Student: The target is a bacterial YheU family protein, possibly just one domain of it. Where is its site?

Tutor: The site joins the strand, loops and helical turns near the N-terminus to a pair of strands further along the chain.

Student: The target sequence is MIVEVPHRRLAAETLQKLIEEFVTRDGTDYGEQEASLERKVEDVRRQLERGEAVVLFDSESGSTHVSPKARGATGAGGGE

The starting antibody Fv is VH: DVQLVESGGGLVQPGGSLRLSCTVSGITISNYIMTWVRQAPGKGLEYIGYILPGNIEFYADSVKGRFTISKDTSKNTVYLQMNSLRAEDTAVYYCARQDIKLGALDLWGQGTLVTVSS VL: DIQMTQSPSTLSASVGDRVTITCQSSQNLGGNYSLSWYQQKPGKAPKLLIYWASKLQSGVPSRFSGSGSGTEFTLTISSLQPDDFATYYCAGSRFPLDITFGQGTKLEIK

Structure prediction before any mutation:
Amino acid sequence: MIVEVPHRRLAAETLQKLIEEFVTRDGTDYGEQEASLERKVEDVRRQLERGEAVVLFDSESGSTHVSPKARGATGAGGGE
Amino acid sequence: DVQLVESGGGLVQPGGSLRLSCTVSGITISNYIMTWVRQAPGKGLEYIGYILPGNIEFYADSVKGRFTISKDTSKNTVYLQMNSLRAEDTAVYYCARQDIKLGALDLWGQGTLVTVSS
Amino acid sequence: DIQMTQSPSTLSASVGDRVTITCQSSQNLGGNYSLSWYQQKPGKAPKLLIYWASKLQSGVPSRFSGSGSGTEFTLTISSLQPDDFATYYCAGSRFPLDITFGQGTKLEIK
């Protein structure tokens, strides 16, 4: 079962790690300088604050990760 | 059967540190959500934090930054490291298993008392 | 942030009485698995009684029952026994991993 967990309760170092894993997962920006990574991490932090991204726990795999939240009925699908 | 046994409680001065242990038998803790709950004398239950598989830690606002939950899977033990202790941290500290399917704490230890006093 | 408010704070009753304890959440709880009830006797750890608002945990006597949805939930003991003298807590959350306890209801035997 997959459940949302409150990102505000995560240890700061843990949240940072999860955000970094999300930012680097499928981007074509690999190999960019650390400053570029920091900008992308901050963008995800703002998405979490606004409820545009969430932290999910999958009890079957034991994995925890950041995921985009599906937006309303603005189109046929959610993000990537 | 499954047993959770807390230890490490005692008397400590304000500003001090203390480490609690929860030794578990009958299940392998790495596969479960392990939780700490405390209860001040004569007061209600307070949920303080948990650790997920993969060493992902969550904390209540009242303890975030001062308390750290960790585990040692080779000893099947969960720890609560408490730093910068205050009088209001005086409580019985329970370790519990959270069952995500039930959305509930289905197994509890018997608790260990921490007293923070001059 | 969810607040769980129990009433009454203290309840006195006699053996054989039907008693009801109420728990209100500050927000609508999704799904039944987001509310549970616990019994705690003096000097002992809490014990899970009810999960998903109304499901009895294994080994819990059938005189205990739970009901409710949304923001209001009840625990009922149909015929109070001496062993039921305890403090009762509800716990609820909008997210299964973010639990908040009520303040507790102390049930005293007359």
């Amino acid at each position: 079962m997959i459940v949302e967990v409150p990102h505000r309760r995560l240890a700061a170092e843990t949240l940072q790690k999860l955000i970094e894993e999300f930012v680097t997962r499928d981007g074509t920006d690999y190999g960019e300088q650390e400053a570029s990574l920091e900008r992308k991490v901050e963008d995800v932090r703002r998405q979490l604050e606004r409820g545009e991204a969430v932290v999910l726990f999958d009890s079957e795999s034991g994995s925890t990760h950041v995921s985009p939240k599906a937006r309303g009925a603005t189109g046929a699908g959610g993000g990537e | 059967d499954v047993q959770l046994v807390e230890s490490g409680g005692g008397l400590v001065q304000p500003g001090g540190s203390l480490r609690l242990s929860c030794t578990v038998s009958g299940i392998t803790i790495s596969n479960y959500i392990m939780t700490w709950v405390r209860q001040a004398p004569g007061k209600g239950l307070e949920y303080i934090g948990y650790i997920l598989p993969g060493n992902i830690e969550f904390y209540a606002d009242s303890v975030k930054g001062r308390f750290t939950i960790s585990k040692d899977t080779s000893k099947n033990t969960v720890y609560l490291q408490m730093n910068s202790l205050r009088a209001e941290d005086t409580a019985v500290y329970y370790c519990a298993r959270q069952d995500i399917k039930l959305g509930a704490l289905d197994l509890w230890g018997q608790g260990t008392l921490v007293t923070v006093s001059s | 942030d969810i607040q769980m408010t129990q009433s009454p704070s203290t309840l006195s009753a006699s053996v054989g009485d039907r008693v009801t304890i109420t728990c209100q959440s500050s927000q609508n709880l999704g799904g039944n698995y987001s509310l549970s009830w616990y019994q705690q006797k003096p000097g002992k750890a809490p014990k899970l009684l009810i999960y998903w608002a109304s499901k009895l945990q294994s080994g819990v006597p059938s005189r205990f029952s739970g009901s409710g949805s949304g923001t209001e939930f009840t625990l009922t003991i149909s015929s109070l026994q001496p062993d039921d003298f305890a403090t009762y807590y509800c716990a609820g959350s909008r997210f299964p991993l973010d639990i908040t306890f009520g303040q507790g209801t102390k049930l005293e035997i007359k």

How do I read the positions?

Tutor: Numbering is sequential along each chain. H: and L: mark the binder's heavy and light chains, and target residues have no prefix. Every structure and every gain, loss or tie here is computed, not measured. Each round is compared with the incumbent, the best design so far.

Student: What does H:I33L+H:L52F do?

Tutor: It is predicted to be very harmful. In CDR-H2, H:L52 rests against F57, which H:I33 in CDR-H1 only grazes. The variant has no reliable placement. A bulky ring may crowd F57, but either replacement could be responsible.

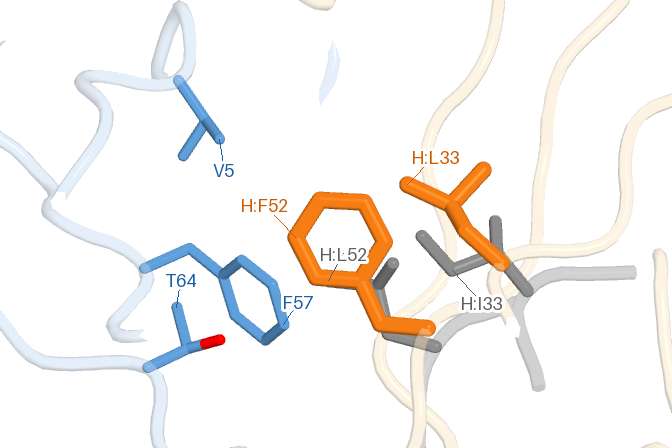
H:L52F and H:I33L near V5, F57 and T64, with old side chains gray, new ones orange and target residues blue. Only one of the repeated predictions is pictured each time, with dashes for its possible hydrogen bonds; some don't hold up in repeat predictions, and the text doesn't count them.

Student: And H:I56L+H:F58R, both in CDR-H2?

Tutor: This too is predicted to be very harmful. H:I56 lies against T14 and T64, while H:F58 covers V5, P6, R9 and L10. The new binding mode is uncertain, though arginine would plausibly suit neither that largely nonpolar patch nor the like charge of R9.

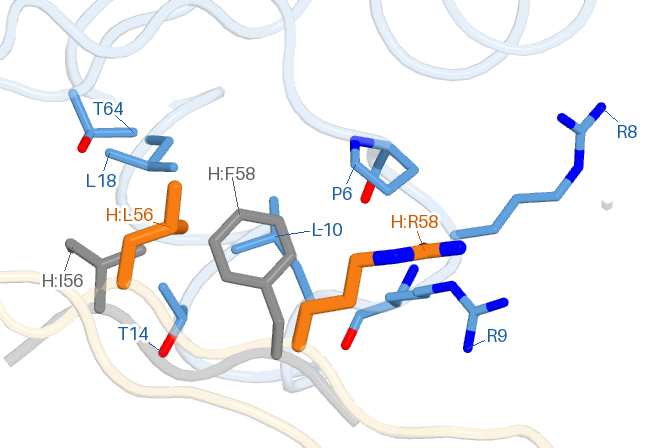
H:F58R and H:I56L laid onto the earlier pose, near P6, R9, L10, T14 and T64.

Student: How about H:I56R+L:L97V?

Tutor: The pair is predicted to be severely harmful, and no dependable pose emerges. It puts a long, charged side chain where the threonines are met and shortens L:L97, the CDR-L3 contact with V3, V5 and F57. Either could spoil the fit.

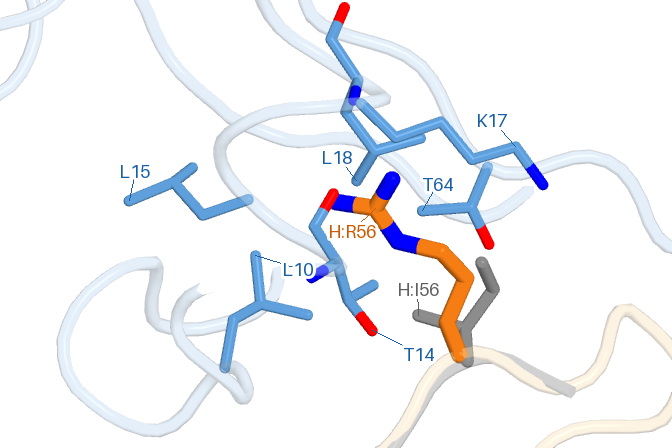
H:I56R laid onto the earlier pose, near T14, K17, L18 and T64.

Student: What about H:E57I+H:F58E?

Tutor: It is predicted to be very harmful, leaving the pose unresolved. H:E57 hydrogen-bonds to A11 backbone to backbone, which isoleucine could also do. Losing the hydrophobic cover of H:F58 is therefore the likelier problem, though it is not tested alone.

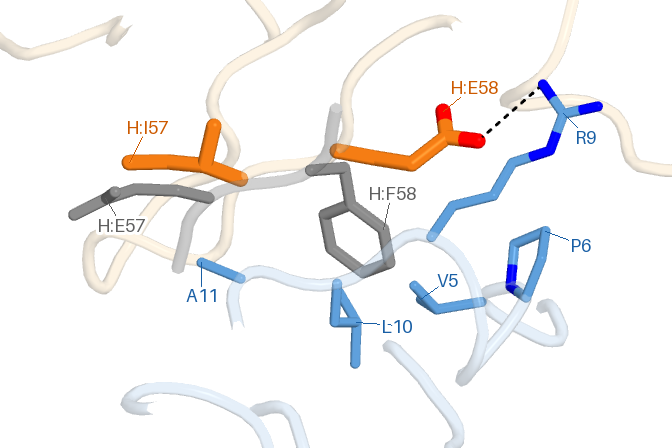
H:F58E and H:E57I near V5, P6, R9, L10 and A11.

Student: And H:P53Q+H:K101V?

Tutor: Together they are predicted to be strongly harmful. H:P53 sits against F57, whereas H:K101 in CDR-H3 merely brushes M1. The variant cannot be placed with confidence. Proline may both supply packing and hold CDR-H2 in shape.

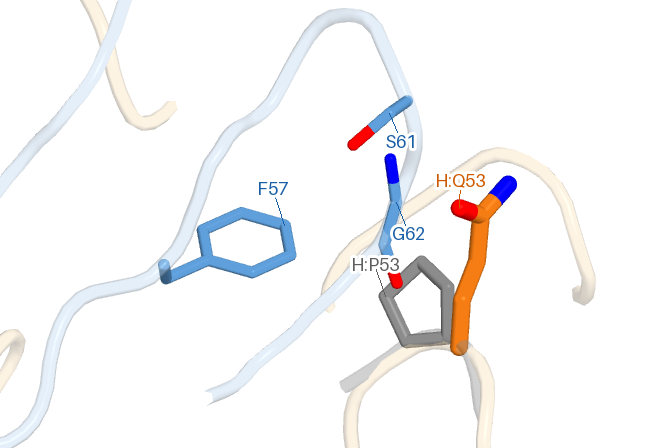
H:P53Q laid onto the earlier pose, near F57, S61 and G62.

Student: What comes of H:I56W+L:L97I?

Tutor: That is predicted to be plainly harmful, again without a trustworthy pose. Tryptophan may be too large beside T14 and T64, or isoleucine's branching may fit V3, V5 and F57 less well than leucine's.

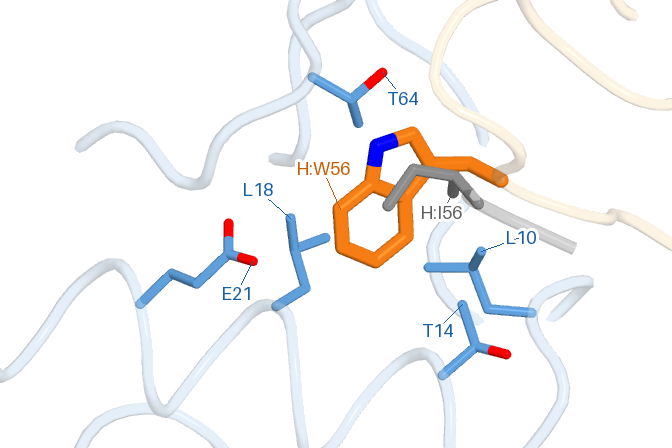
H:I56W near L10, T14, L18, E21 and T64.

Student: And H:I100F+L:D98N?

Tutor: The combination is predicted to be very harmful. H:I100 in CDR-H3 meets M1, V3, F57 and S59, and L:D98 in CDR-L3 touches P6 and forms a salt bridge with R9. The new contacts are unknown, but extra bulk and lost charge are both suspects.

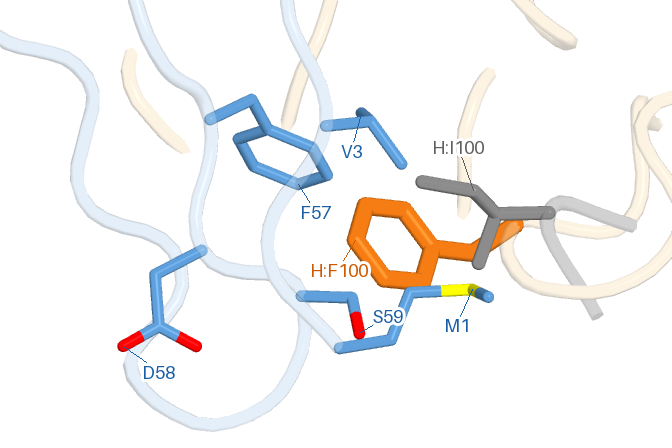
H:I100F laid onto the earlier pose, near M1, V3, F57 and S59.

Student: What does H:N55D+H:I100V do?

Tutor: It is predicted to be harmless, with no gain, so the incumbent stays. H:55 in CDR-H2 makes no lasting contact in either form. H:V100 keeps M1 and S59 but loses V3 and F57, suggesting that its reach to those two is dispensable.

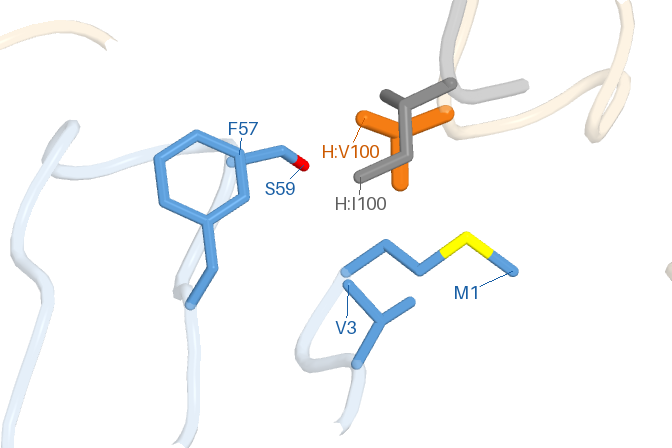
H:I100V near M1, V3, F57 and S59.

Student: How about H:I56V+H:K101E?

Tutor: This is also predicted to be harmless, and is not kept. Valine, branched like isoleucine, still meets T14 and T64. H:101 only skims M1 with either charge, which may be why the reversal is tolerated.

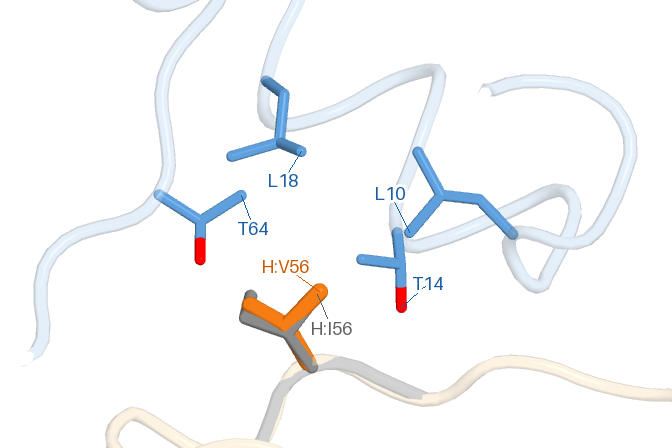
H:I56V near L10, T14, L18 and T64.

Student: And H:I56V+H:F58L?

Tutor: The pair is predicted to be helpful and becomes the incumbent. H:V56 retains both threonines, and H:L58 retains V5, P6, R9 and L10. Since the partners are unchanged, they don't explain the gain. The previous round hints that leucine contributes, perhaps by settling in more easily than a rigid ring, but nothing isolates it.

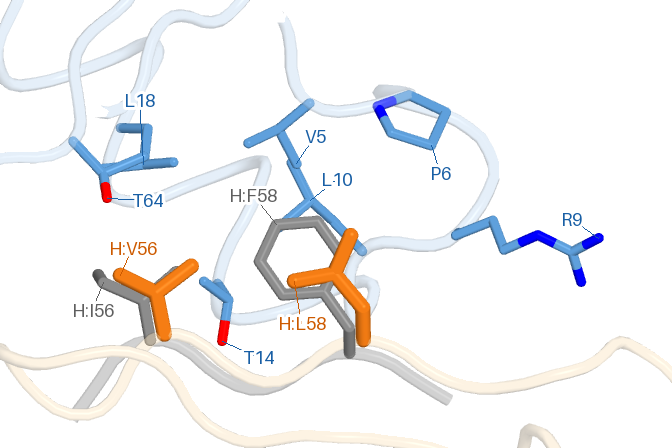
H:F58L and H:I56V near V5, P6, R9, L10, T14 and T64.

Student: What about H:L58V+H:K101E?

Tutor: It is predicted to be harmless but no better, so the incumbent stands. H:V58 reaches only R9, giving up V5, P6 and L10, while H:E101 still just brushes M1. Nonpolar character at H:58 may matter more than full coverage.

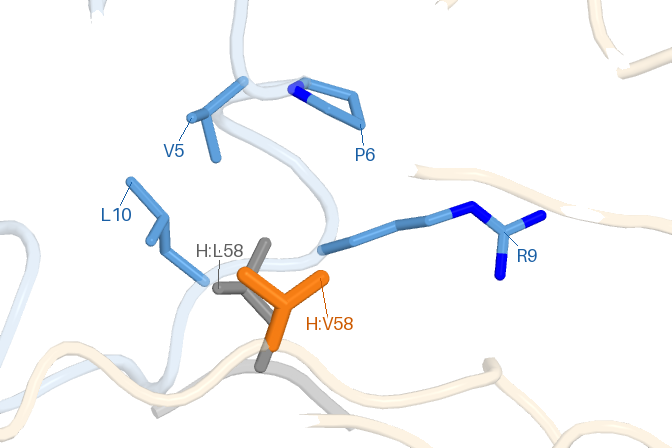
H:L58V near V5, P6, R9 and L10.

Student: And H:I100V+L:L29V?

Tutor: This round is predicted to be helpful, and both replacements carry forward. H:V100 again keeps only M1 and S59, and L:29 in CDR-L1 has no persistent contact before or after. The contacts offer no explanation, and H:I100V brought no gain earlier with a different partner and background.

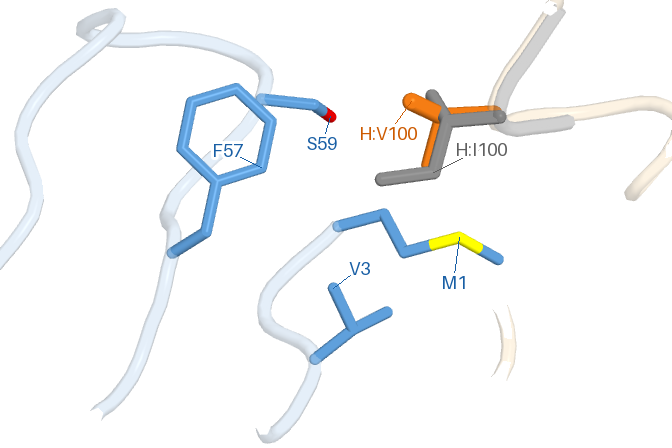
H:I100V near M1, V3, F57 and S59.

Student: What does H:E57Q+H:V100I do?

Tutor: It is predicted to be harmless, and the incumbent remains. H:Q57 keeps the backbone bond to A11 and adds a hydrogen bond to T14. H:I100 regains V3 and F57, while H:P53 loses a contact the incumbent makes with G62. Added contacts need not improve a design.

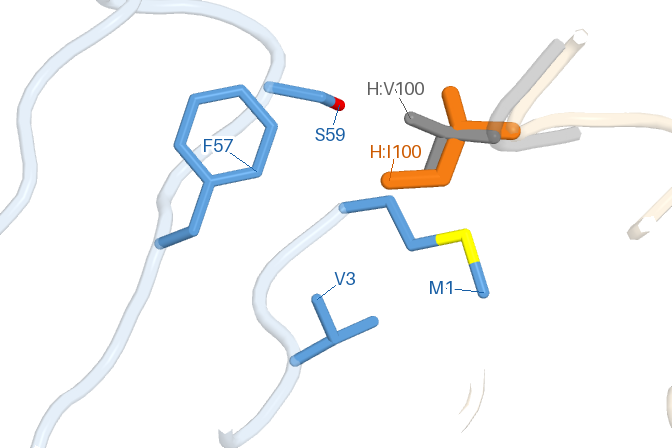
H:V100I near M1, V3, F57 and S59.

Student: How about H:P53S+L:F95H?

Tutor: That is predicted to be very harmful. H:P53 lies against F57 and G62, which serine hardly reaches. L:F95 in CDR-L3 rests on E4 and P6, while histidine holds no stable contact. Both polar replacements lose packing, so either may account for the drop.

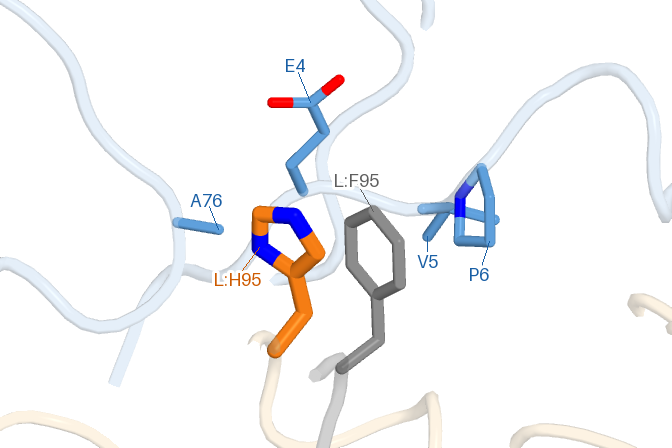
L:F95H near E4, V5, P6 and A76.

Student: And H:G103S+L:G30Y?

Tutor: They are predicted to be helpful and join the incumbent. H:103 in CDR-H3 makes no steady contact either way. In CDR-L1, L:Y30 lightly touches M1 and V3, where glycine had no steady contact, but L:Y33 loses M1. That exchange explains little; replacing flexible glycines may steady the loops.

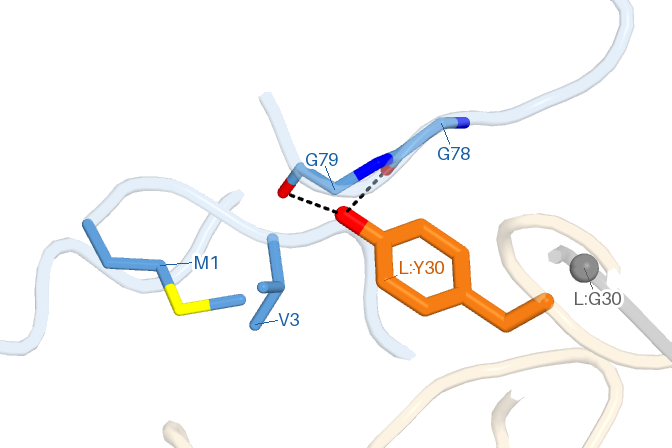
L:G30Y near M1, V3, G78 and G79.

Student: What about H:N31T+L:F95K?

Tutor: It is predicted to be very harmful. H:31 in CDR-H1 has no lasting contact in either form. L:K95 gains a salt bridge with E4 but loses P6, and L:L97 comes away from F57. An exposed charge pair seems a poor substitute for the ring's packing, though H:N31T could contribute.

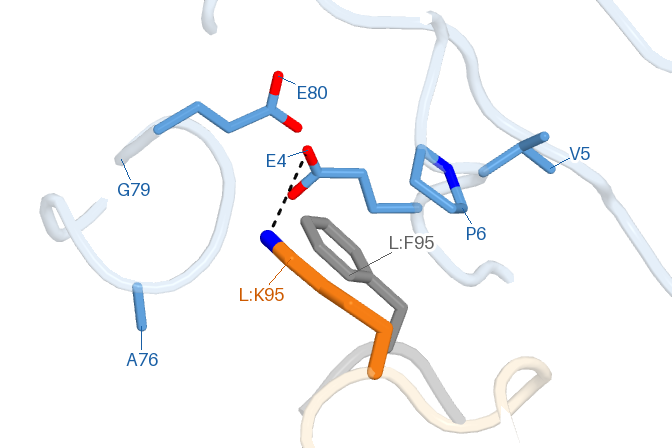
L:F95K near E4, V5, P6 and E80.

Student: And H:K101D+L:G31N?

Tutor: The pair is predicted to be harmless, with no advantage, and is not kept. H:D101 grazes M1 as lysine does, and L:31 in CDR-L1 forms no steady contact either way, consistent with both being peripheral.

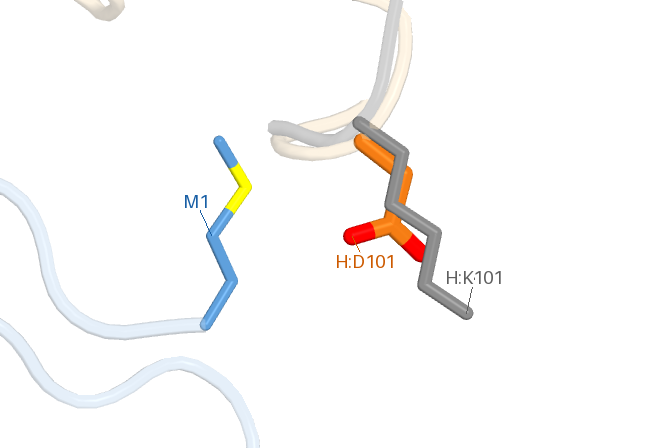
H:K101D near M1.

Student: Which design comes out best overall?

Tutor: The one carrying H:I56V+H:F58L+H:I100V+H:G103S+L:L29V+L:G30Y. It is predicted to be far better than the start, with a confidently modelled interface. Its sequence is VH: DVQLVESGGGLVQPGGSLRLSCTVSGITISNYIMTWVRQAPGKGLEYIGYILPGNVELYADSVKGRFTISKDTSKNTVYLQMNSLRAEDTAVYYCARQDVKLSALDLWGQGTLVTVSS VL: DIQMTQSPSTLSASVGDRVTITCQSSQNVYGNYSLSWYQQKPGKAPKLLIYWASKLQSGVPSRFSGSGSGTEFTLTISSLQPDDFATYYCAGSRFPLDITFGQGTKLEIK

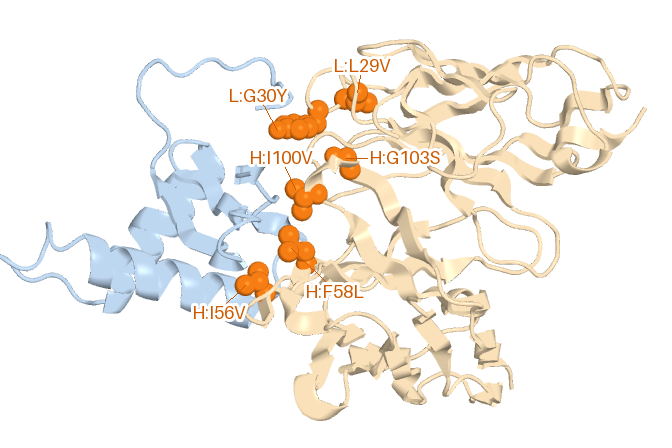
The final complex, with the target pale blue, the binder pale orange and side chains that differ from the start as orange spheres.

Student: So what does this target want from a binder?

Tutor: The predictions favor compact, nonpolar side chains: H:I33, H:L52 and H:P53 around F57, valine or isoleucine at H:56 against T14 and T64, and the same at H:100 against M1 and S59. At H:58 they favor leucine over V5, P6, R9 and L10, with valine tolerated. In CDR-L3, they favor keeping L:F95 on E4 and P6, L:P96 on V3, and L:L97 on V3 and F57.

Polar contacts anchor the stretch from R8 to A11. H:E57 and H:Y59 pair backbones with A11 and R9, framework H:K64 bonds to the backbone of R8 and L10, and L:D1 and L:D98 form salt bridges with R9. H:101 accepts either charge.

The predictions argue against large aromatics at H:52, H:56 and H:100, charges at H:56 and H:58, polar replacements at H:53 and L:95, reshaping L:L97 and neutralizing L:D98. Because the replacements all come in pairs, each warning remains an inference.